# Nanobody mutations against an Egibacter rhizosphaerae acyltransferase

A lone tryptophan stood out at this site on the Egibacter rhizosphaerae acyltransferase, alongside small hydrophobic residues, short strands and a glycine-rich tail. Every structure and binding verdict here came from prediction, with nothing measured.

Target sequence: MDRSARIDRGFRVRPLGMRAGGPRIHLEEGVIVGRFALFQGRGTIRFGPYSRCRANCLFDAGESISVGAYTGIADYVSVRDTDHRFERTDQLIRDQGVVTSPVEIGRDVWIGHGATILKGVTIGNGAVVAAGAVVIEDVPELGIVGGVPAKVIGYRGEGTAG

Starting nanobody: QVQLQESGGGLVQAGGSLRLSCAASGYTSGIIIMGWYRQAPGKEREFVAAISKGGKPRYADSVKGRFTISRDNAKNTVYLQMNSLKPEDTAVYYCAALDKDRDYEMYWGQGTQVTVSS

The two are predicted to dock like this:
């Protein structure tokens, strides 16, 4: 963790078992982790320089979640790279294991309040995720997505004066 | 605050047409995208169409070729021309606006009912 990184009160890391502990966490220069953030899982969580998350965010990494430089993440955002299998109906869901696929969030991204980012998503540089969106597929560079599930509704530069 | 007012919904026979309108009022200078979502009973709200301030439209696959979105920037109004309507298009249609000046919040209208009878 870079010494210029700041972690606000109520931050939690969930260690996994008695041996290796929780996620590997890398917070680069100027990172801010807001109040009551929860980092969990056995994977890697990386915040690039001057990125930040606001209050009550969840980062659950079974493999890896990366956040690019200068990216802002608003309150109550959930990012998960892991999901339960449920295809078999002759077994309990909790007994079917998990699947992981890394989440990669680019630089200069804005993720709005209450959004959810699911496993395997790549969010391109400069993208915008509208508040409350549920992102289940990749977001293109400079793309603006909204809704449940999130769909591309525009691109930065197209909706400005012009 | 941005306020959105939909109009133009109603009952129509399958194969018919309707035109929806949505006017934005209040502090509208930050609106960069306007569009339409819809919600059928028992289903999740789904994207229908959106148009940027620059006039570039986008459509859900289920409405391409049948629906046309357009925008009058001077009036801060978006329109949805719905042709060749099917019973599956029955839903409450919600106007939506994305405001860059309020951290890219989505604003929603109260909705207008569209009912397509078979």
């Amino acid at each position: 963790m870079d010494r210029s990184a700041r972690i606000d009160r109520g931050f939690r890391v969930r260690p996994l078992g008695m041996r290796a502990g929780g996620p590997r966490i890398h917070l680069e220069e100027g990172v801010i982790v807001g109040r009551f953030a929860l980092f969990q899982g056995r994977g890697t969580i990386r915040f690039g320089p001057y990125s930040r998350c606001r209050a009550n965010c969840l980062f659950d990494a079974g493999e890896s979640i990366s956040v690019g430089a200068y990216t802002g993440i608003a309150d109550y955002v959930s990012v998960r790279d892991t999901d339960h299998r449920f295809e078999r109906t002759d077994q309990l869901i909790r007994d079917q294991g998990v699947v992981t696929s890394p989440v990669e969030i680019g630089r200069d991204v804005w993720i709005g309040h209450g959004a959810t980012i699911l496993k395997g998503v790549t969010i391109g540089n400069g993208a915008v995720v509208a508040a409350g969106a549920v992102v289940i597929e990749d977001v293109p560079e400079l793309g603006i997505v909204g809704g449940v599930p999130a769909k591309v509704i525009g691109y930065r530069g197209e909706g400005t004066a012009g | 605050q941005v306020q959105l007012q939909e109009s133009g919904g109603g009952l129509v026979q399958a194969g018919g047409s309707l035109r929806l309108s949505c006017a934005a009022s209040g502090y509208t200078s930050g609106i960069i995208i306007m569009g339409w979502y819809r919600q059928a009973p028992g289903k999740e709200r789904e994207f229908v169409a959106a148009i940027s301030k620059g006039g570039k439209p986008r459509y859900a696959d289920s409405v391409k070729g049948r629906f046309t979105i357009s925008r009058d920037n001077a009036k801060n109004t978006v329109y949805l021309q719905m042709n060749s309507l099917k019973p599956e298009d029955t839903a409450v249609y919600y106007c939506a606006a994305l405001d860059k000046d309020r951290d890219y919040e989505m604003y929603w209208g109260q909705g207008t009912q569209v009912t397509v009878s078979s």

The binder's CDR3 initially lay against target W110, V128 and A130. Binder I33, F47, A50 and M106 gathered around target I153, while CDR2 met the tail at E158 and G159. Each mutant was built on the best design so far and compared with it.

## I31F, I33Y and L98D

Binder I33 rested on target I144 and I153, and L98 on A130, while I31 had no steady partner. This mutant was classed as strongly affinity-reducing in the prediction. It could not be placed reliably. Crowding at position 33 or a charge beside hydrophobic surface may have been responsible.

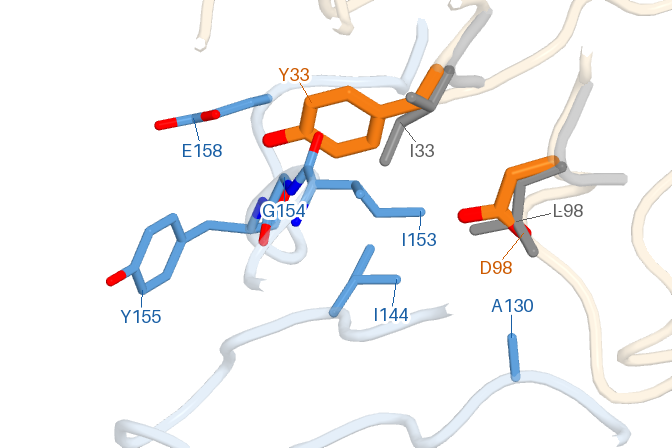
I33Y and L98D overlaid on the earlier pose near target A130, I144 and I153, with old side chains gray, new ones orange and target residues blue. Throughout, dashed lines are the polar contacts of just the one model drawn; a bond that most other predictions lack is treated as absent in the text.

## K53N, R58N and Y104M

Binder K53 touched target G159, R58 lay on V152 and Y155 and formed a salt bridge with E158, and Y104 met W110 and V128. After these mutations, predicted affinity was lower. The pose was uncertain, but losing the charge pair or the aromatic ring could explain the drop.

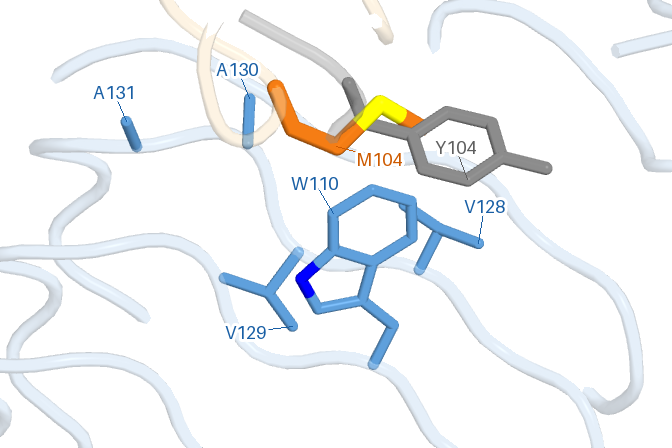
Y104M beside target W110 and V128.

## I32D, D103V and Y104M

Binder I32 contacted target G159, D103 leaned on W110 and hydrogen-bonded to it through its own backbone, and Y104 covered W110 and V128. The change seemed to hurt predicted binding. No dependable contacts emerged, though both CDR3 mutations plausibly disturbed the fit around the tryptophan.

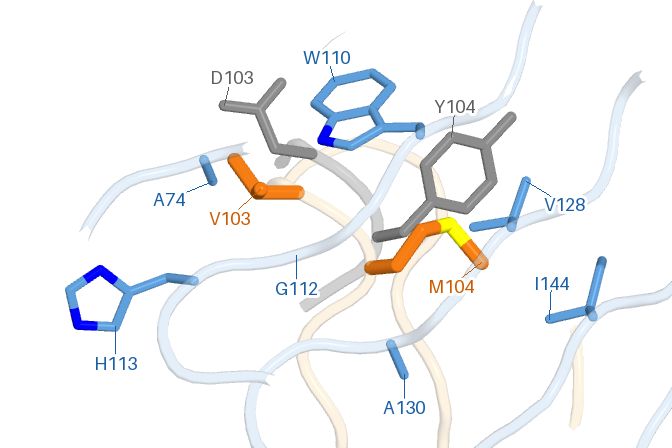
Y104M and D103V near target W110, H113 and V128.

## G54K, L98I and Y104I

Binder G54 shared a backbone hydrogen bond with target E158, L98 touched A130, and Y104 sat against W110 and V128. The predicted classification was strongly affinity-reducing. The binding mode was unresolved. Glycine permits backbone angles that lysine disfavors, and isoleucine lacks a flat face, so either loop may have suffered.

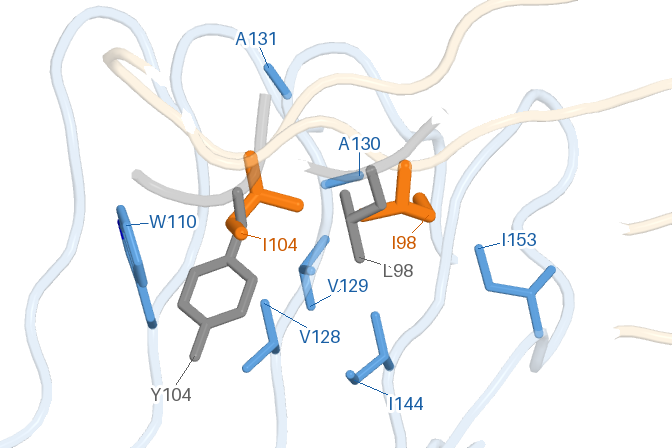
Y104I and L98I near target W110, V128 and A130.

## S52T, K100R and Y104F

Binder S52 touched target E158, K100 had no regular contact, and Y104 lay on W110 and V128. After these mutations, predicted affinity was higher, and all three were carried forward in the best design so far.

T52 hydrogen-bonded to the target's E158 backbone and touched G159 and T160, while R100 reached the G162 backbone. F104 kept the ring's packing and gained a backbone hydrogen bond with target A131. Binder I33 also picked up target T160, and K53 bonded backbone to backbone with G159. A ring without a hydroxyl may suit this hydrophobic patch, but a closer hold on the tail could equally explain the gain.

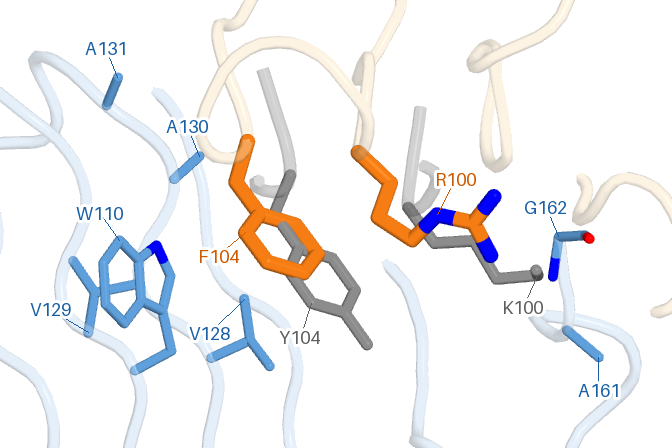
Y104F and K100R with target W110, V128, A131 and G162.

## T52S, K53R and D101R

Binder T52 bonded to target E158 and touched G159 and T160, K53 paired with the G159 backbone, and D101 had no stable partner. The change seemed to hurt in the model. Both hydrogen bonds survived and R101 stayed unengaged, but S52 lacked the T160 contact. Threonine's methyl group may have mattered, though the contacts explain little.

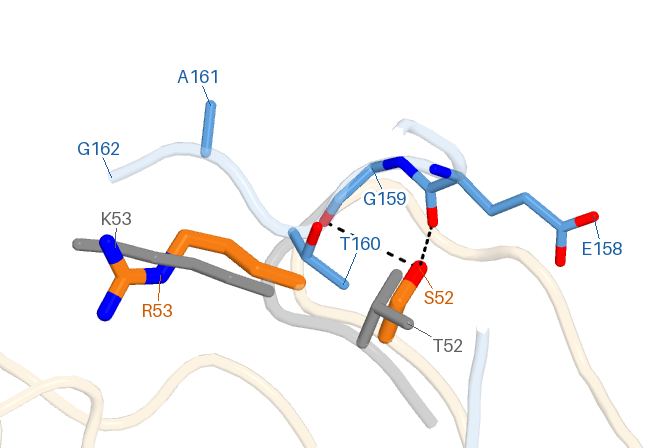
T52S and K53R along target E158, G159 and T160.

## I32F, E105R and M106F

Binder I32 rested on target T160, E105 grazed A131, and M106 brushed A130, A131, G147 and I153. The mutant was computed to be strongly affinity-reducing. It had no reliable placement, perhaps because these lightly touching positions had little room for bulkier groups.

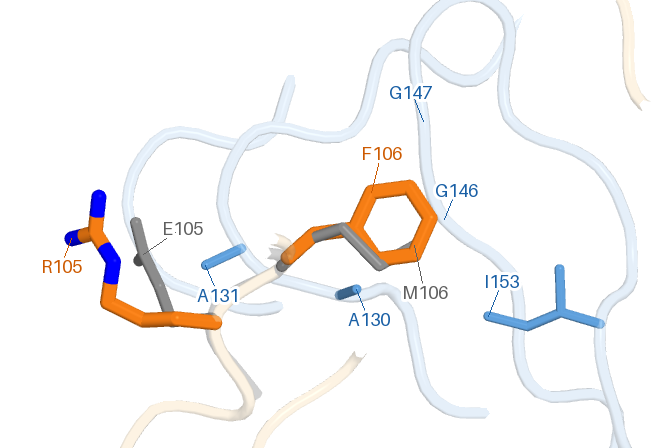
M106F and E105R near target A131, G147 and I153.

## R58P, D103S and F104Y

Binder R58 lay on target V152 and I153, D103 touched W110 and formed a salt bridge with target R54, and F104 engaged W110, V128 and A131. After these mutations, predicted affinity was far lower. No trustworthy pose remained. Proline may have distorted its strand and serine removed a charge, so the restored hydroxyl could not be blamed alone.

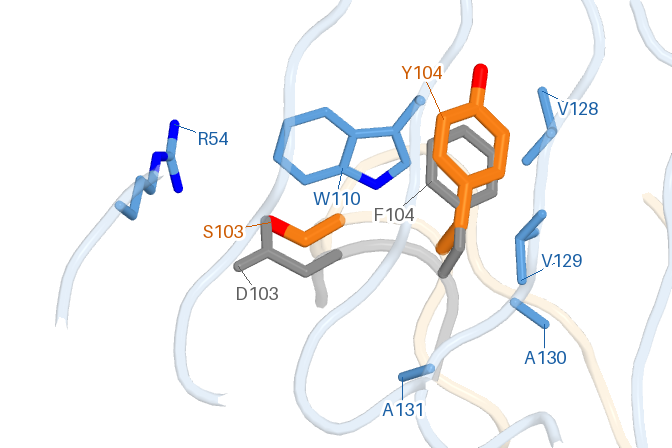
F104Y and D103S beside target R54, W110 and V128.

## I32F, A50W and D103I

Binder I32 met target T160, A50 sat against I153, and D103 engaged R54 and W110. The change seemed to hurt predicted binding badly. The new contacts were uncertain. Tryptophan probably overfilled the space at position 50, and isoleucine could not replace the salt bridge.

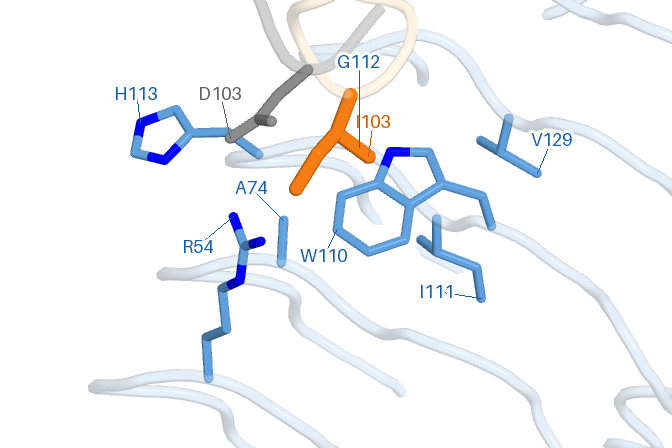
D103I overlaid on the earlier pose near target R54, W110 and H113.

## T52A, R58G and D103S

Binder T52 held the target's tail from E158 to T160, R58 covered V152 and I153, and D103 met R54 and W110. The predicted class was strongly affinity-reducing. The model found no convincing arrangement, possibly because shortening all three side chains weakened separate parts of the interface at once.

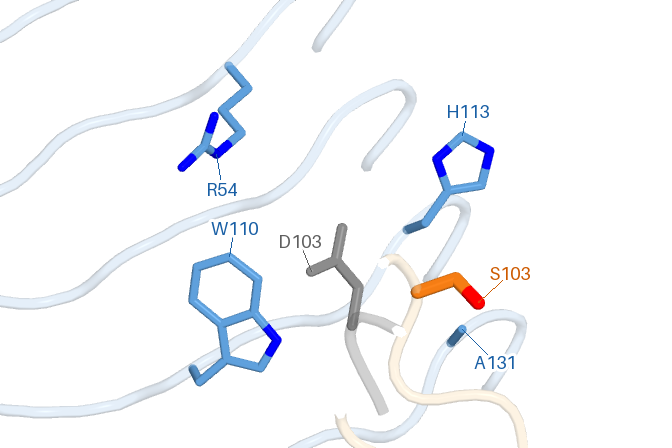
D103S near target R54, W110 and H113.

## I33V, A50L and R58T

All three binder residues touched target I153, with I33 also reaching I144 and T160, and R58 reaching V152. After these mutations, modelled affinity was much lower. Placement was unreliable. Positions 33 and 50 stayed hydrophobic, suggesting that shape around I153 may matter as well as greasiness.

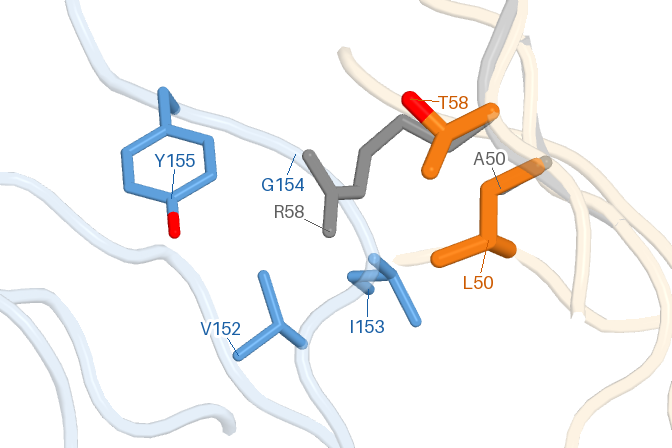
R58T and A50L overlaid on the earlier pose beside target V152, I153 and Y155.

## G54E, L98V and R100K

Binder G54 bonded to the target's G159 backbone, L98 contacted A130 and I153, and R100 held G162. The change seemed to hurt greatly in the prediction. With no clear pose, likely suspects were a less flexible CDR2 turn and valine's shorter reach.

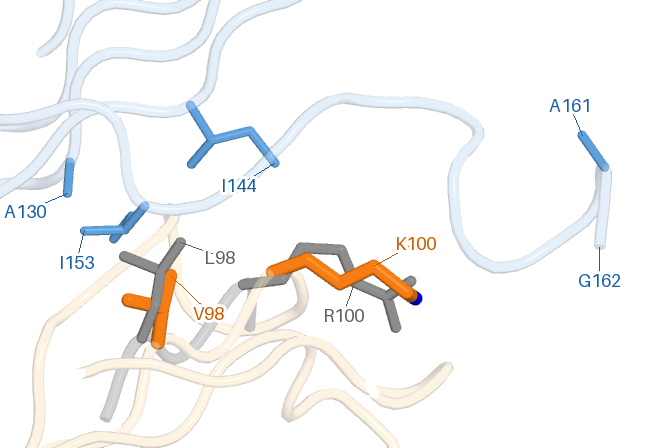
L98V and R100K near target A130, I153 and G162.

## I32L, K53E and E105R

Binder I32 touched target T160, K53 shared a backbone hydrogen bond with G159, and E105 skimmed A131. The computed classification was affinity-reducing.

L32 and E53 both rested on target G159, while R105 still only skimmed A131. The backbone bonds from binder positions 53 and 54 to G159 disappeared, and I33 and T52 lost target T160. A looser hold on the tail was the likely cost, perhaps aided by repulsion between E53 and target E158.

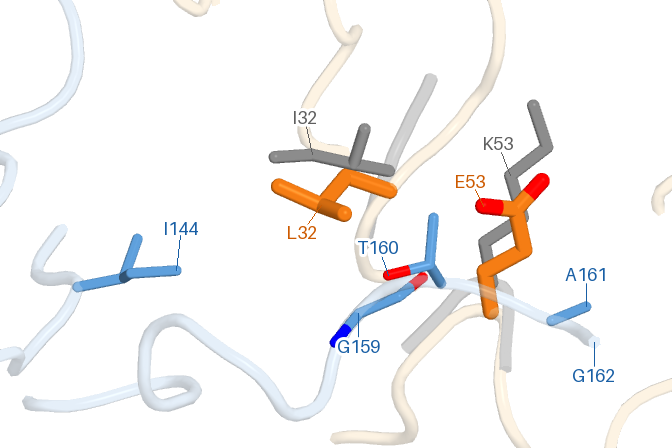
K53E and I32L beside target I144, G159 and T160.

## L98A, D103I and E105D

Binder L98 lay against target A130 and I153, D103 engaged R54 and W110, and E105 just reached A131. After these mutations, expected affinity was far lower. The complex was poorly defined. Alanine may have left a hydrophobic gap while isoleucine removed the charge pairing.

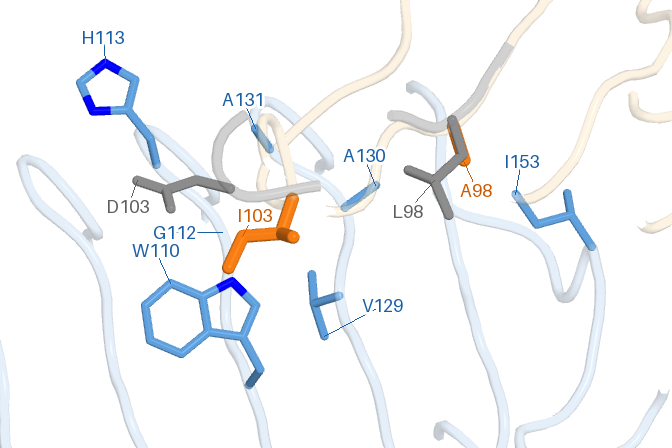
D103I and L98A overlaid on the earlier pose near target W110, A130 and I153.

## I33T, R58H and D103S

Binder I33 contacted target I144, I153 and T160, R58 met V152 and I153, and D103 met R54 and W110. The change seemed to hurt modelled binding severely. No settled pose emerged. Polar threonine probably suited the target's isoleucines poorly, though the other mutations also gave up reach or charge.

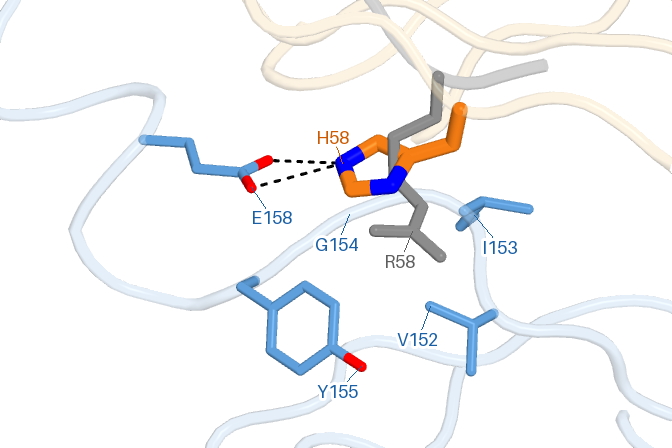
R58H near target V152, I153 and E158.

## K53S, F104I and M106Q

Binder K53 bonded to the target's G159 backbone, F104 engaged W110, V128 and A131, and M106 lightly touched A130, A131, G147 and I153. The prediction classed this mutant as strongly affinity-reducing. Its contacts could not be assigned, but losing the ring and adding a polar amide nearby may have spoiled hydrophobic packing.

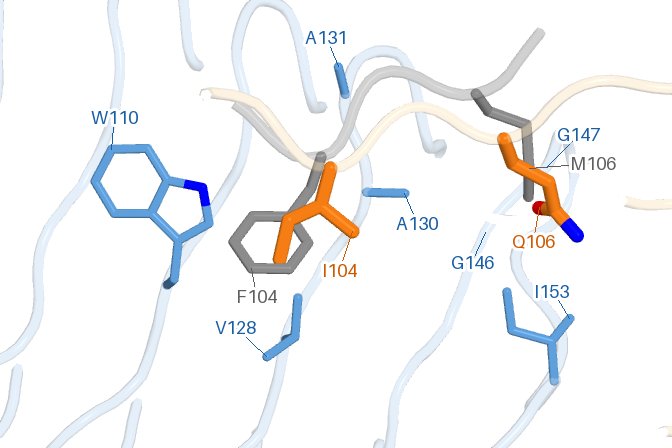
F104I and M106Q near target W110, V128 and I153.

## I32E, G54P and F104Y

Binder I32 sat on target T160, G54 bonded to the G159 backbone, and F104 met W110, V128 and A131. After these mutations, predicted affinity was much lower. The pose was in doubt. Proline restricts the backbone and lacks an amide hydrogen, so it may have disrupted CDR2, although its effect was not isolated.

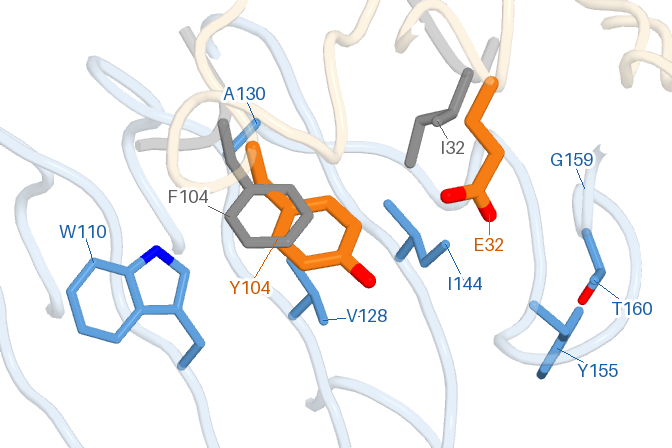
F104Y and I32E with target W110, V128, I144 and T160.

## I32Y, P57A and R100A

Binder I32 touched target T160, P57 had no lasting contact, and R100 held G162. The change seemed to help predicted binding, and this mutant became the best design so far.

Y32 lay against target I144 and G159 and hydrogen-bonded to the backbone of Y155, G157, E158 and G159. Neither alanine made steady contact. Binder I33 and T52 released target T160, T52 settled against E158, and G54 regained its backbone bond to E158. K53 exchanged its bond with target G159 for packing.

Tyrosine's combination of ring and hydroxyl plausibly anchored the tail. Phenylalanine had appeared here only alongside other mutations, so the hydroxyl's role remained an inference, and either alanine may have contributed.

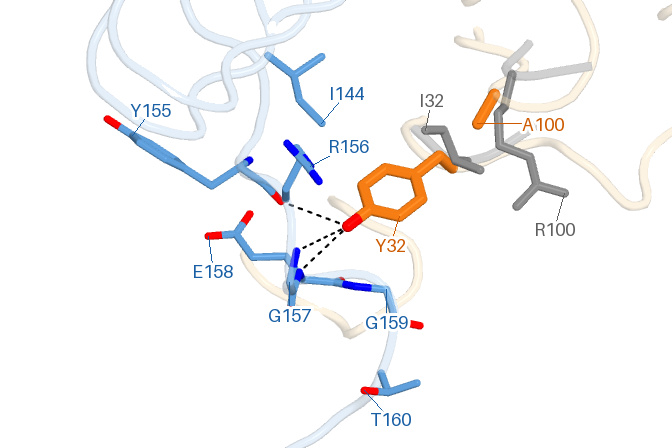
I32Y and R100A with target I144, Y155, G157, E158 and G159.

## I32Y, S52T, P57A, K100A and Y104F together

The overall best design carried these five mutations: QVQLQESGGGLVQAGGSLRLSCAASGYTSGIYIMGWYRQAPGKEREFVAAITKGGKARYADSVKGRFTISRDNAKNTVYLQMNSLKPEDTAVYYCAALDADRDFEMYWGQGTQVTVSS

Its predicted binding was far better than the starting nanobody's, with moderate confidence in the interface.

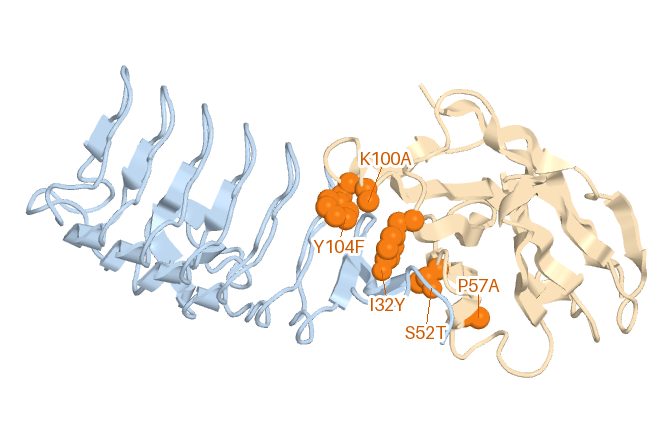
The final complex, with the target pale blue, the binder pale orange and side chains that differ from the start as orange spheres.

## What the predictions favored

Around target W110, the predictions favored phenylalanine at binder position 104, also covering V128 and A130, and aspartate at 103. In the final model, D103 hydrogen-bonded to W110 and the H113 backbone instead of pairing with target R54, so its value may lie in polar contacts generally.

Across target A130, I144 and I153, they favored closely fitted hydrophobic side chains: binder I33, L98 and a small A50, beside the never-mutated F47. Binder R58 supplied both length to lie along target G154 and Y155 and charge to pair with E158.

Along the tail, they favored partners for the target's backbone: binder Y32, T52 and a flexible G54. Contact with target G162 appeared dispensable.

The predictions argued against bulk at binder position 50, replacing G54, shortening R58, removing the acid at 103 or the ring at 104, and smaller or more polar residues at 33 and 98. Because every mutant combined mutations, these were patterns across designs rather than isolated effects.